The surface this binder covers on a bacterial DUF4139 domain-containing protein is mostly β-strand, with exposed backbone edges and a mix of hydrophobic and charged side chains. The binder is a 74-residue miniprotein. All structures and binding outcomes here are computer predictions, not measurements.

Target sequence: MREIVILIPDIDVEQNVEIDVRINGRKKTLKYRVELINWEGNDKQDRVTVLKHKINDYDKGWELVEIGAPSDHEIPLMFRKKSTTE

Starting binder: SNNFRVYVPAGPNGAVVELVYIDDEDAEAARAEAERRLREIAADLGIERFMLLRLRIDDDEPPEEVELRILSSQ

Predicted structure:
Amino acid sequence: MREIVILIPDIDVEQNVEIDVRINGRKKTLKYRVELINWEGNDKQDRVTVLKHKINDYDKGWELVEIGAPSDHEIPLMFRKKSTTE
Amino acid sequence: SNNFRVYVPAGPNGAVVELVYIDDEDAEAARAEAERRLREIAADLGIERFMLLRLRIDDDEPPEEVELRILSSQ
Repeated sequence: MREIVILIPDIDVEQNVEIDVRINGRKKTLKYRVELINWEGNDKQDRVTVLKHKINDYDKGWELVEIGAPSDHEIPLMFRKKSTTE
Repeated sequence: SNNFRVYVPAGPNGAVVELVYIDDEDAEAARAEAERRLREIAADLGIERFMLLRLRIDDDEPPEEVELRILSSQ
């Protein structure tokens, strides 16, 4: 099994990201979307609820693949577009 | 063999891509090292808002090229 770790800079409130990966001469294009959840006005218990609600209600054509580093103001979520065949 | 690679694209794009190949036996340590190196790169470049994405590759061969495109949402 192999993994790569990618730094995605300058994330915004809603950011579409595409990643082209070439392996053995073949190119794959992966589609991601970053969501920033502003939770500055929430206490810690509310933050858990807000996060669960956002994930559970998100567009079913996308799947959650990463939760970014939380701060006092926001937490980023990374979603990947689901493949209809694979 | 080399389980860790760093790729930083030159230019005004601001995109940073790092390639890390993680062997099964030391996966947690390799992930931690890759993330530490990327956070150092972000700090050196003054990148305050970023996200680290782990991309699983089911192929046995390492990627030859990785290109990141950030599509405007504005």

At the start, binder strand 3 pairs with the target's first strand, and strand 4 pairs with target residues 16–22. Each mutant is compared with the parent sequence, the best design so far. Residues belong to the binder unless marked as the target's.

What do E35D and L53Y do together? E35, in the helix, grazes target V5, while L53, in strand 3, rests against target I8 and Y32.

Result: Predicted binding is reduced, and the parent sequence stays. Y53 keeps its backbone pairing but trades target Y32 for V34 and M78, and nearby M51 loses some packing. The larger ring may crowd its neighbour, though its effect is not separated from E35D.

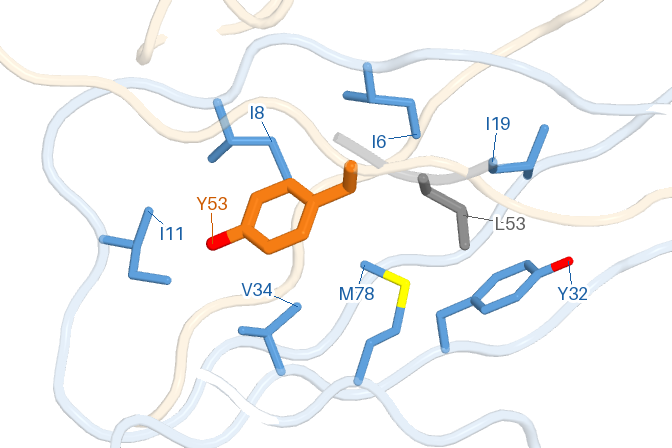
L53Y near target I8, Y32, V34 and M78, with the old side chain gray, the new one orange and target residues blue. Each close-up shows one of several predicted models, with close polar atoms joined by dashes; some don't hold up in repeat predictions, and the text doesn't count them.

How does strand 3 respond to F50I and M51Y? F50 touches target L7, and M51 lies among target residues including I11, P76 and M78.

Result: The pair is expected to hurt and is dropped. I50 still meets target L7. Y51 hydrogen-bonds to target E74 but leaves target E66, I67, L77 and M78, so a rigid ring may fit less well than flexible methionine.

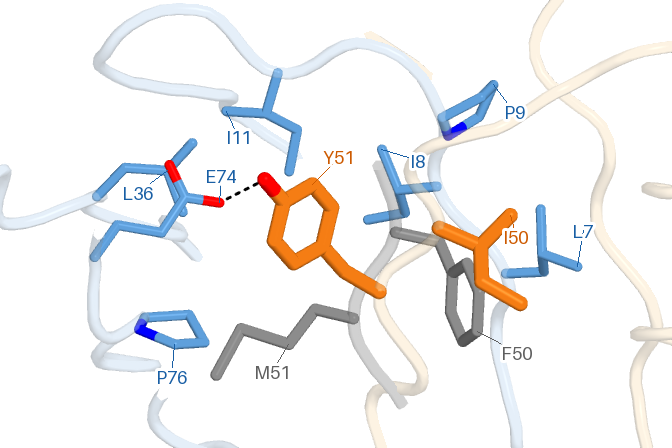
F50I and M51Y with target L7, I11, E74 and P76.

What follows from P62I and E65I? Loop residue P62 skims target R2 and I23, while E65, in strand 4, holds target R22 through its backbone and a salt bridge.

Result: Predicted binding is improved, and this mutant becomes the parent sequence. The pose shifts, placing I65 against target Y32, E66 and M78, while I62 only brushes target R80. Covering this largely hydrophobic patch plausibly outweighs the lost bonds, although either mutation could drive the shift.

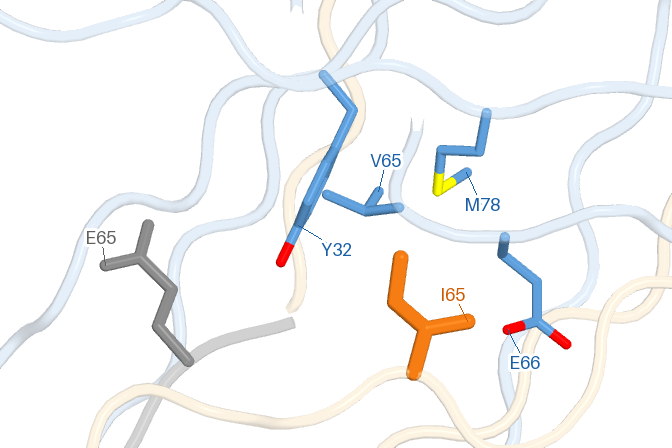
E65I near target Y32, E66 and M78, with the old binder laid onto the new pose.

Do G11T and I70R help or hurt? Loop residue G11 has no steady partner, and I70, in strand 4, now sits among target I11, L36, E74 and P76.

Result: They are expected to hurt, so neither is kept. R70 forms a salt bridge with target E74 but gives up the three nonpolar partners, probably a poor exchange. T11 hardly reaches target Q15.

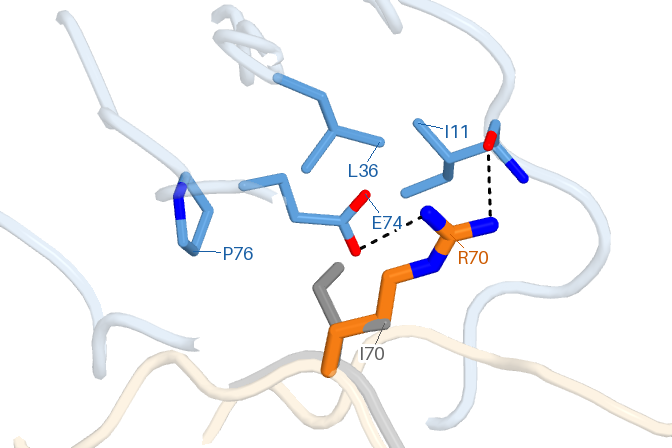
I70R with target I11, L36, E74 and P76.

What happens with P9K, L55I, E61D and V66L? P9, in strand 1, has no regular contact. L55 pairs with and leans on target I4, E61 makes a backbone hydrogen bond to target K28, and V66 grazes target E3 and E66.

Result: The set is expected to help, and all four mutations carry forward. K9 gains backbone pairing and a salt bridge with target E18, and L66 settles against target E3. I55 keeps only its pairing, and D61 loses the hydrogen bond. Replacing proline frees a backbone NH for sheet formation, a plausible benefit that this mutant does not isolate.

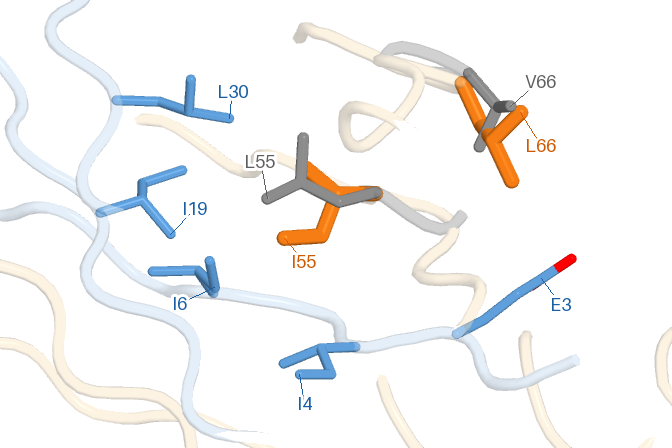
L55I and V66L near target E3, I4 and I6.

How does a mutant with V8L, L19T, R54F and D61W fare? V8 contacts target I6 and I19, and L19, in strand 2, contacts target I4 and I6. R54 forms a salt bridge with target E3, while D61 skims target K28.

Result: Predicted binding is sharply reduced, and the mutant is discarded. In a different pose, L8 meets target L7, F54 meets target V5 and E66, W61 meets target N24, and T19 has no stable contact. Losing both the salt bridge and hydrophobic packing may contribute, but the rearrangement obscures individual effects.

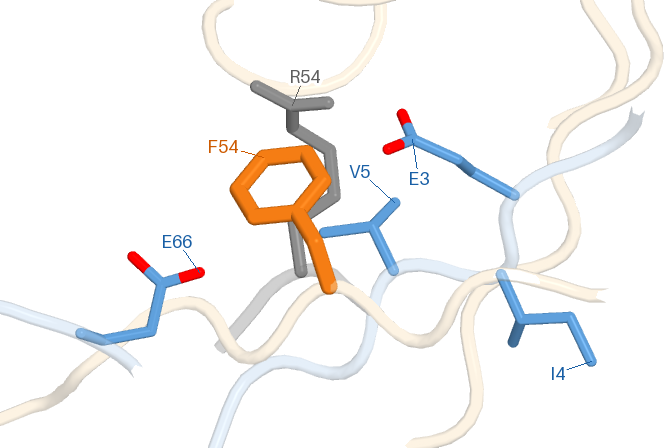
R54F with target E3, V5 and E66.

What is the effect of F4L and V20L? F4, in strand 1, covers target R2, I4 and I23, and V20, in strand 2, pairs with target V5.

Result: Predicted binding is essentially unchanged, and the parent sequence stands. L4 loses target I4, while L20 pairs with target E3 and touches target V5. The loss and gain may cancel.

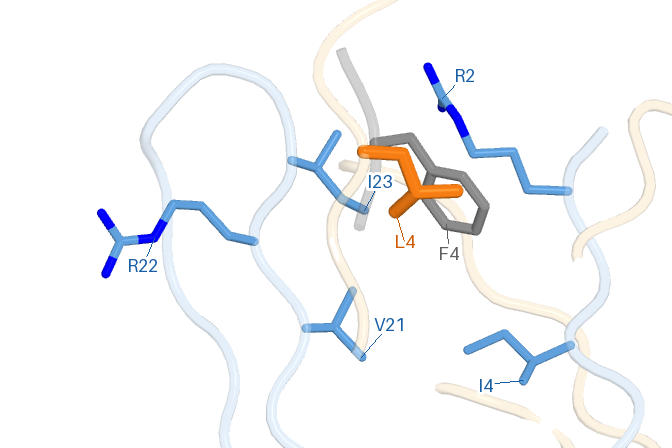
F4L beside target R2, I4 and I23.

What about R31H with I55M? R31 reaches from the helix to form a salt bridge with target E3, and I55 pairs with target I4.

Result: Little change in binding is predicted, and neither mutation is adopted. H31 hydrogen-bonds to target E3, and M55 adds packing against target I4, I19 and Y32. That may only offset the lost salt bridge and L19's lost contact with target I4.

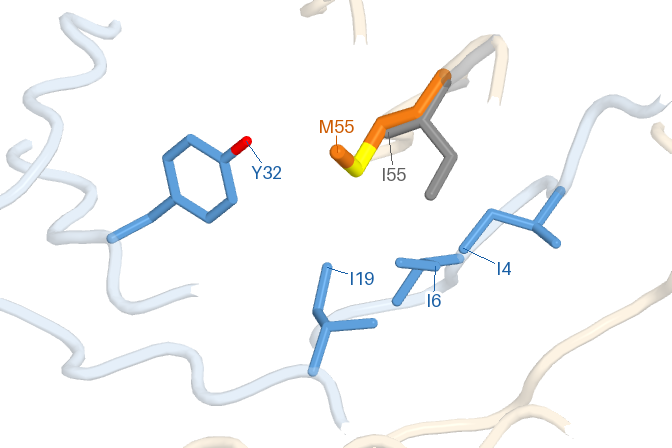
I55M among target I4, I6, I19 and Y32.

How do V20F and I65L compare with the parent sequence? V20 pairs with target V5, and I65 lies against target Y32, E66 and M78.

Result: They are expected to hurt badly and are dropped. F20 keeps its pairing, but L65 loses target E66, and L68 and R69 let go of target A69. Isoleucine's β-branched shape may help seat strand 4, though the bulky F20 could share the blame.

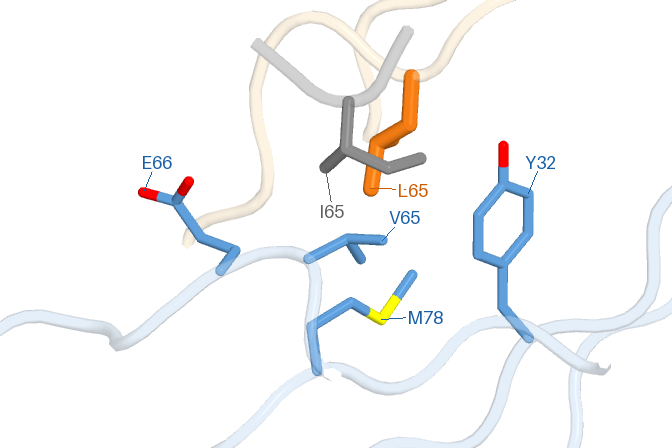
I65L with target Y32, E66 and M78.

What comes of K9A and L68V? K9 pairs and forms a salt bridge with target E18. L68, in strand 4, touches target G68, P76 and M78 and pairs with target A69.

Result: Predicted binding is reduced, leaving the parent sequence in place. Both backbone pairings survive, but A9 cannot make the salt bridge, and V68 exchanges target G68 for E66. Either shortened side chain could be responsible.

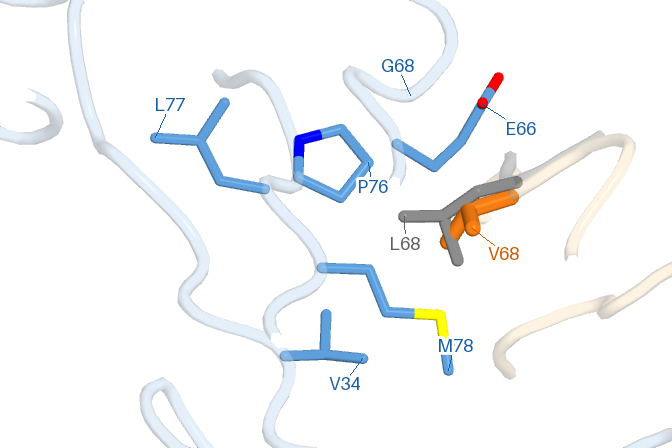
L68V near target E66, G68, P76 and M78.

What do A10L, L19P, V20L and I57V do? A10 touches target I8, L19 touches target I4 and I6, V20 pairs with target V5, and loop residue I57 rests on target I4 and V21.

Result: Predicted binding is about the same, and none is retained. L10 adds target V17, P19 loses target I6, and L20 and V57 keep the old contacts. Valine appears large enough for position 57.

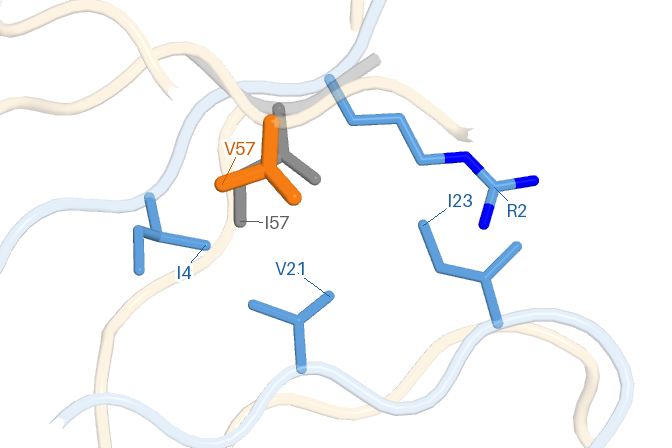
I57V with target R2, I4 and V21.

Do R5M and D60E alter the prediction? R5, in strand 1, pairs with target R22, and loop residue D60 has a salt bridge to target R26.

Result: Predicted binding is effectively unchanged, so the parent sequence remains. M5 preserves the pairing, which uses only backbone atoms. E60 replaces the salt bridge with a backbone hydrogen bond to target K28, suggesting that this bridge is dispensable.

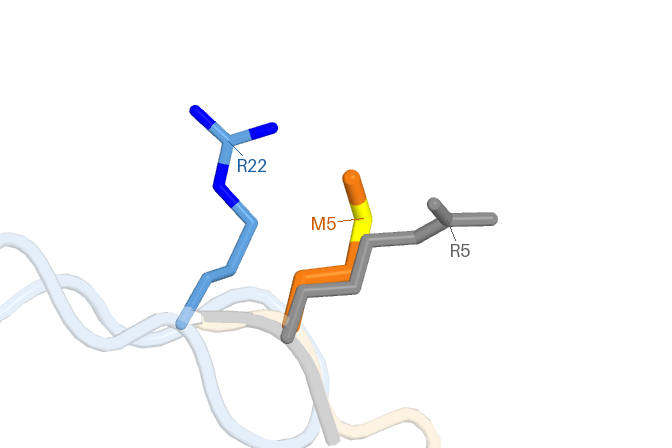
R5M beside target R22.

Where do G11T, E18L, F50T and I65L lead? G11 and E18 pair with target N16 and L7, respectively. F50 covers target L7, and I65 contacts target Y32, E66 and M78.

Result: Predicted binding is greatly reduced, and all four are set aside. T11 and L18 lose their pairings, L65 retains only target Y32, and T50 touches target L7 and P9. Broken backbone bonds and thinner packing at position 65 are both likely costs.

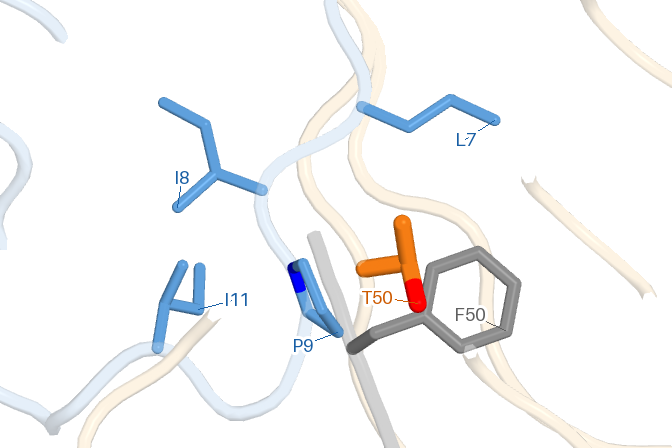
F50T near target L7 and P9.

How does the combination K9E, I57F, I65L and I70R behave? K9 has its salt bridge to target E18, and I57 touches target I4 and V21. I65 covers target Y32, E66 and M78, and I70 meets target I11 and L36.

Result: It is expected to hurt and goes no further. E9 faces the like charge of target E18, L65 loses target Y32, and R70 again swaps nonpolar packing for a salt bridge to target E74. F57 adds target L30, apparently too little to compensate.

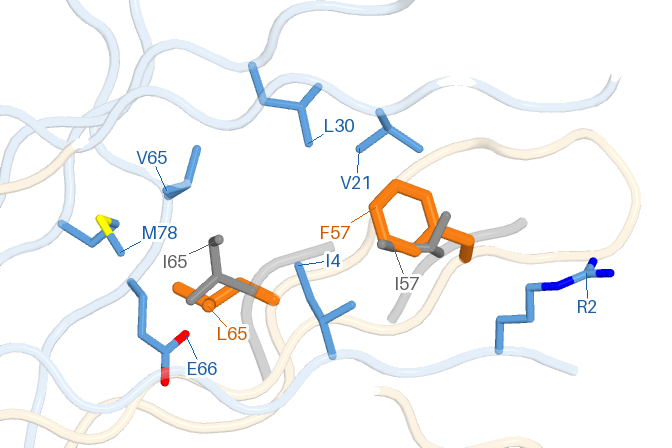
I57F and I65L with target I4, V21, L30, E66 and M78.

What happens when strand 2 takes V16Y and I22G? V16 only grazes target P9, while I22 pairs with target E3 and lies against target E3 and V5.

Result: Predicted binding is improved, giving a new parent sequence. Y16 pairs with target L7 and covers target L7 and P9, G22 pairs with target M1, and P12 and N13 engage target D10. Strand 2 seems to settle into a more favorable register, though the two mutations cannot be credited separately.

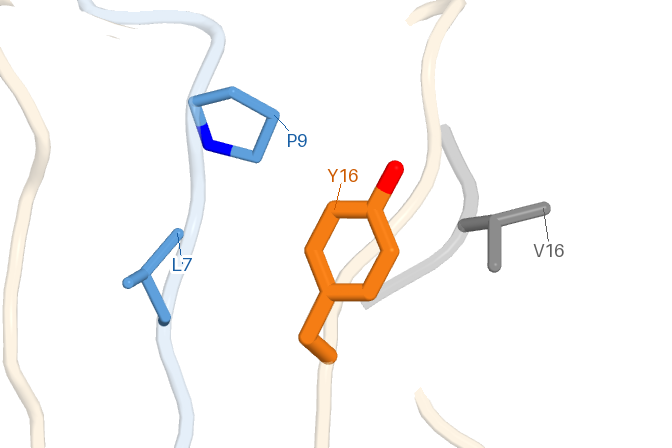
V16Y near target L7 and P9, with the old binder laid onto the new pose.

What do R5Y and V17L bring? R5 pairs with target R22, close to its positive charge, and V17, in strand 2, touches target I6.

Result: Predicted binding is strongly reduced, and neither is kept. Y5 still pairs with target R22, but L17 has no steady contact, and P12 and N13 lose contacts with target D10. Since methionine is tolerated at position 5, a poor fit of L17 is a reasonable suspect, although tyrosine's bulk may also matter.

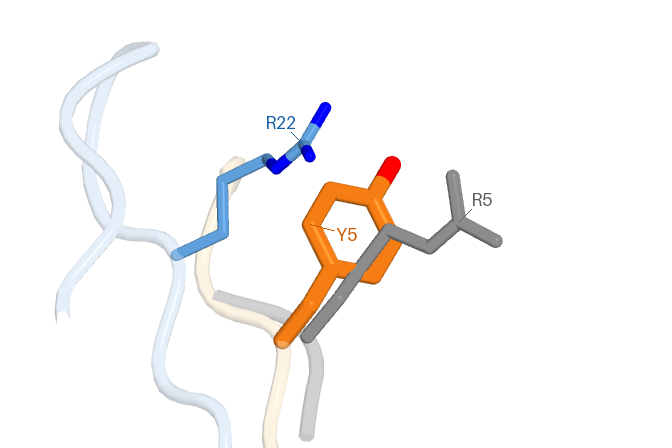
R5Y beside target R22.

How do R5S, K9A, E18R and Y21R fare together? R5, K9 and E18 pair with target R22, E18 and V5, respectively, and Y21 lies against target R2.

Result: The mutations are expected to hurt, and the parent sequence holds. All three pairings persist, but R21 leaves target R2 and merely brushes target M1, and contacts with target D10 thin out. Replacing an aromatic ring beside arginine with another positive charge is one plausible cause.

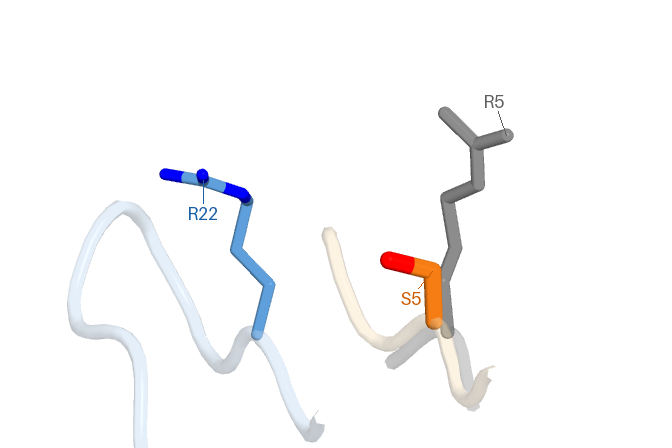
R5S beside target R22.

The best design carries P9K, V16Y, I22G, L55I, E61D, P62I, E65I and V66L. Its predicted binding is much improved over the start, and its interface is modelled with confidence.

Final binder: SNNFRVYVKAGPNGAYVELVYGDDEDAEAARAEAERRLREIAADLGIERFMLLRIRIDDDDIPEILELRILSSQ

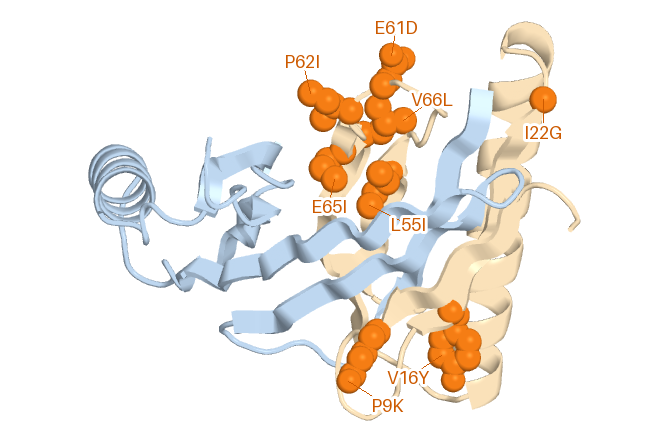
The whole final complex, with the target pale blue, the binder pale orange and side chains that differ from the start as orange spheres.

For this target, the predictions favor a binder that shares its β-sheet. Strands 2 and 3 flank the target's first strand, while strand 1 pairs along target residues 18–24. They favor lysine at position 9, opposite target E18, and Y16 together with G22 at the ends of strand 2.

Hydrophobic side chains carry much of the modelled interface: isoleucine at 65 over target Y32 and M78, leucine at 68 on target P76, isoleucine at 70 against target I11 and L36, and valine at 17 on target I6. Around them, Y21 covers target R2, and R31 and R54 complement target E3. Positions 4, 55 and 57 accept some other nonpolar residues.

The predictions disfavor mutants carrying leucine at 17 or 65, arginine at 21 or 70, threonine at 11, alanine or glutamate at 9 and, in the starting pose, tyrosine at 51 or 53. Each appears alongside other mutations, so the warnings that recur, such as I65L and I70R, deserve the most weight.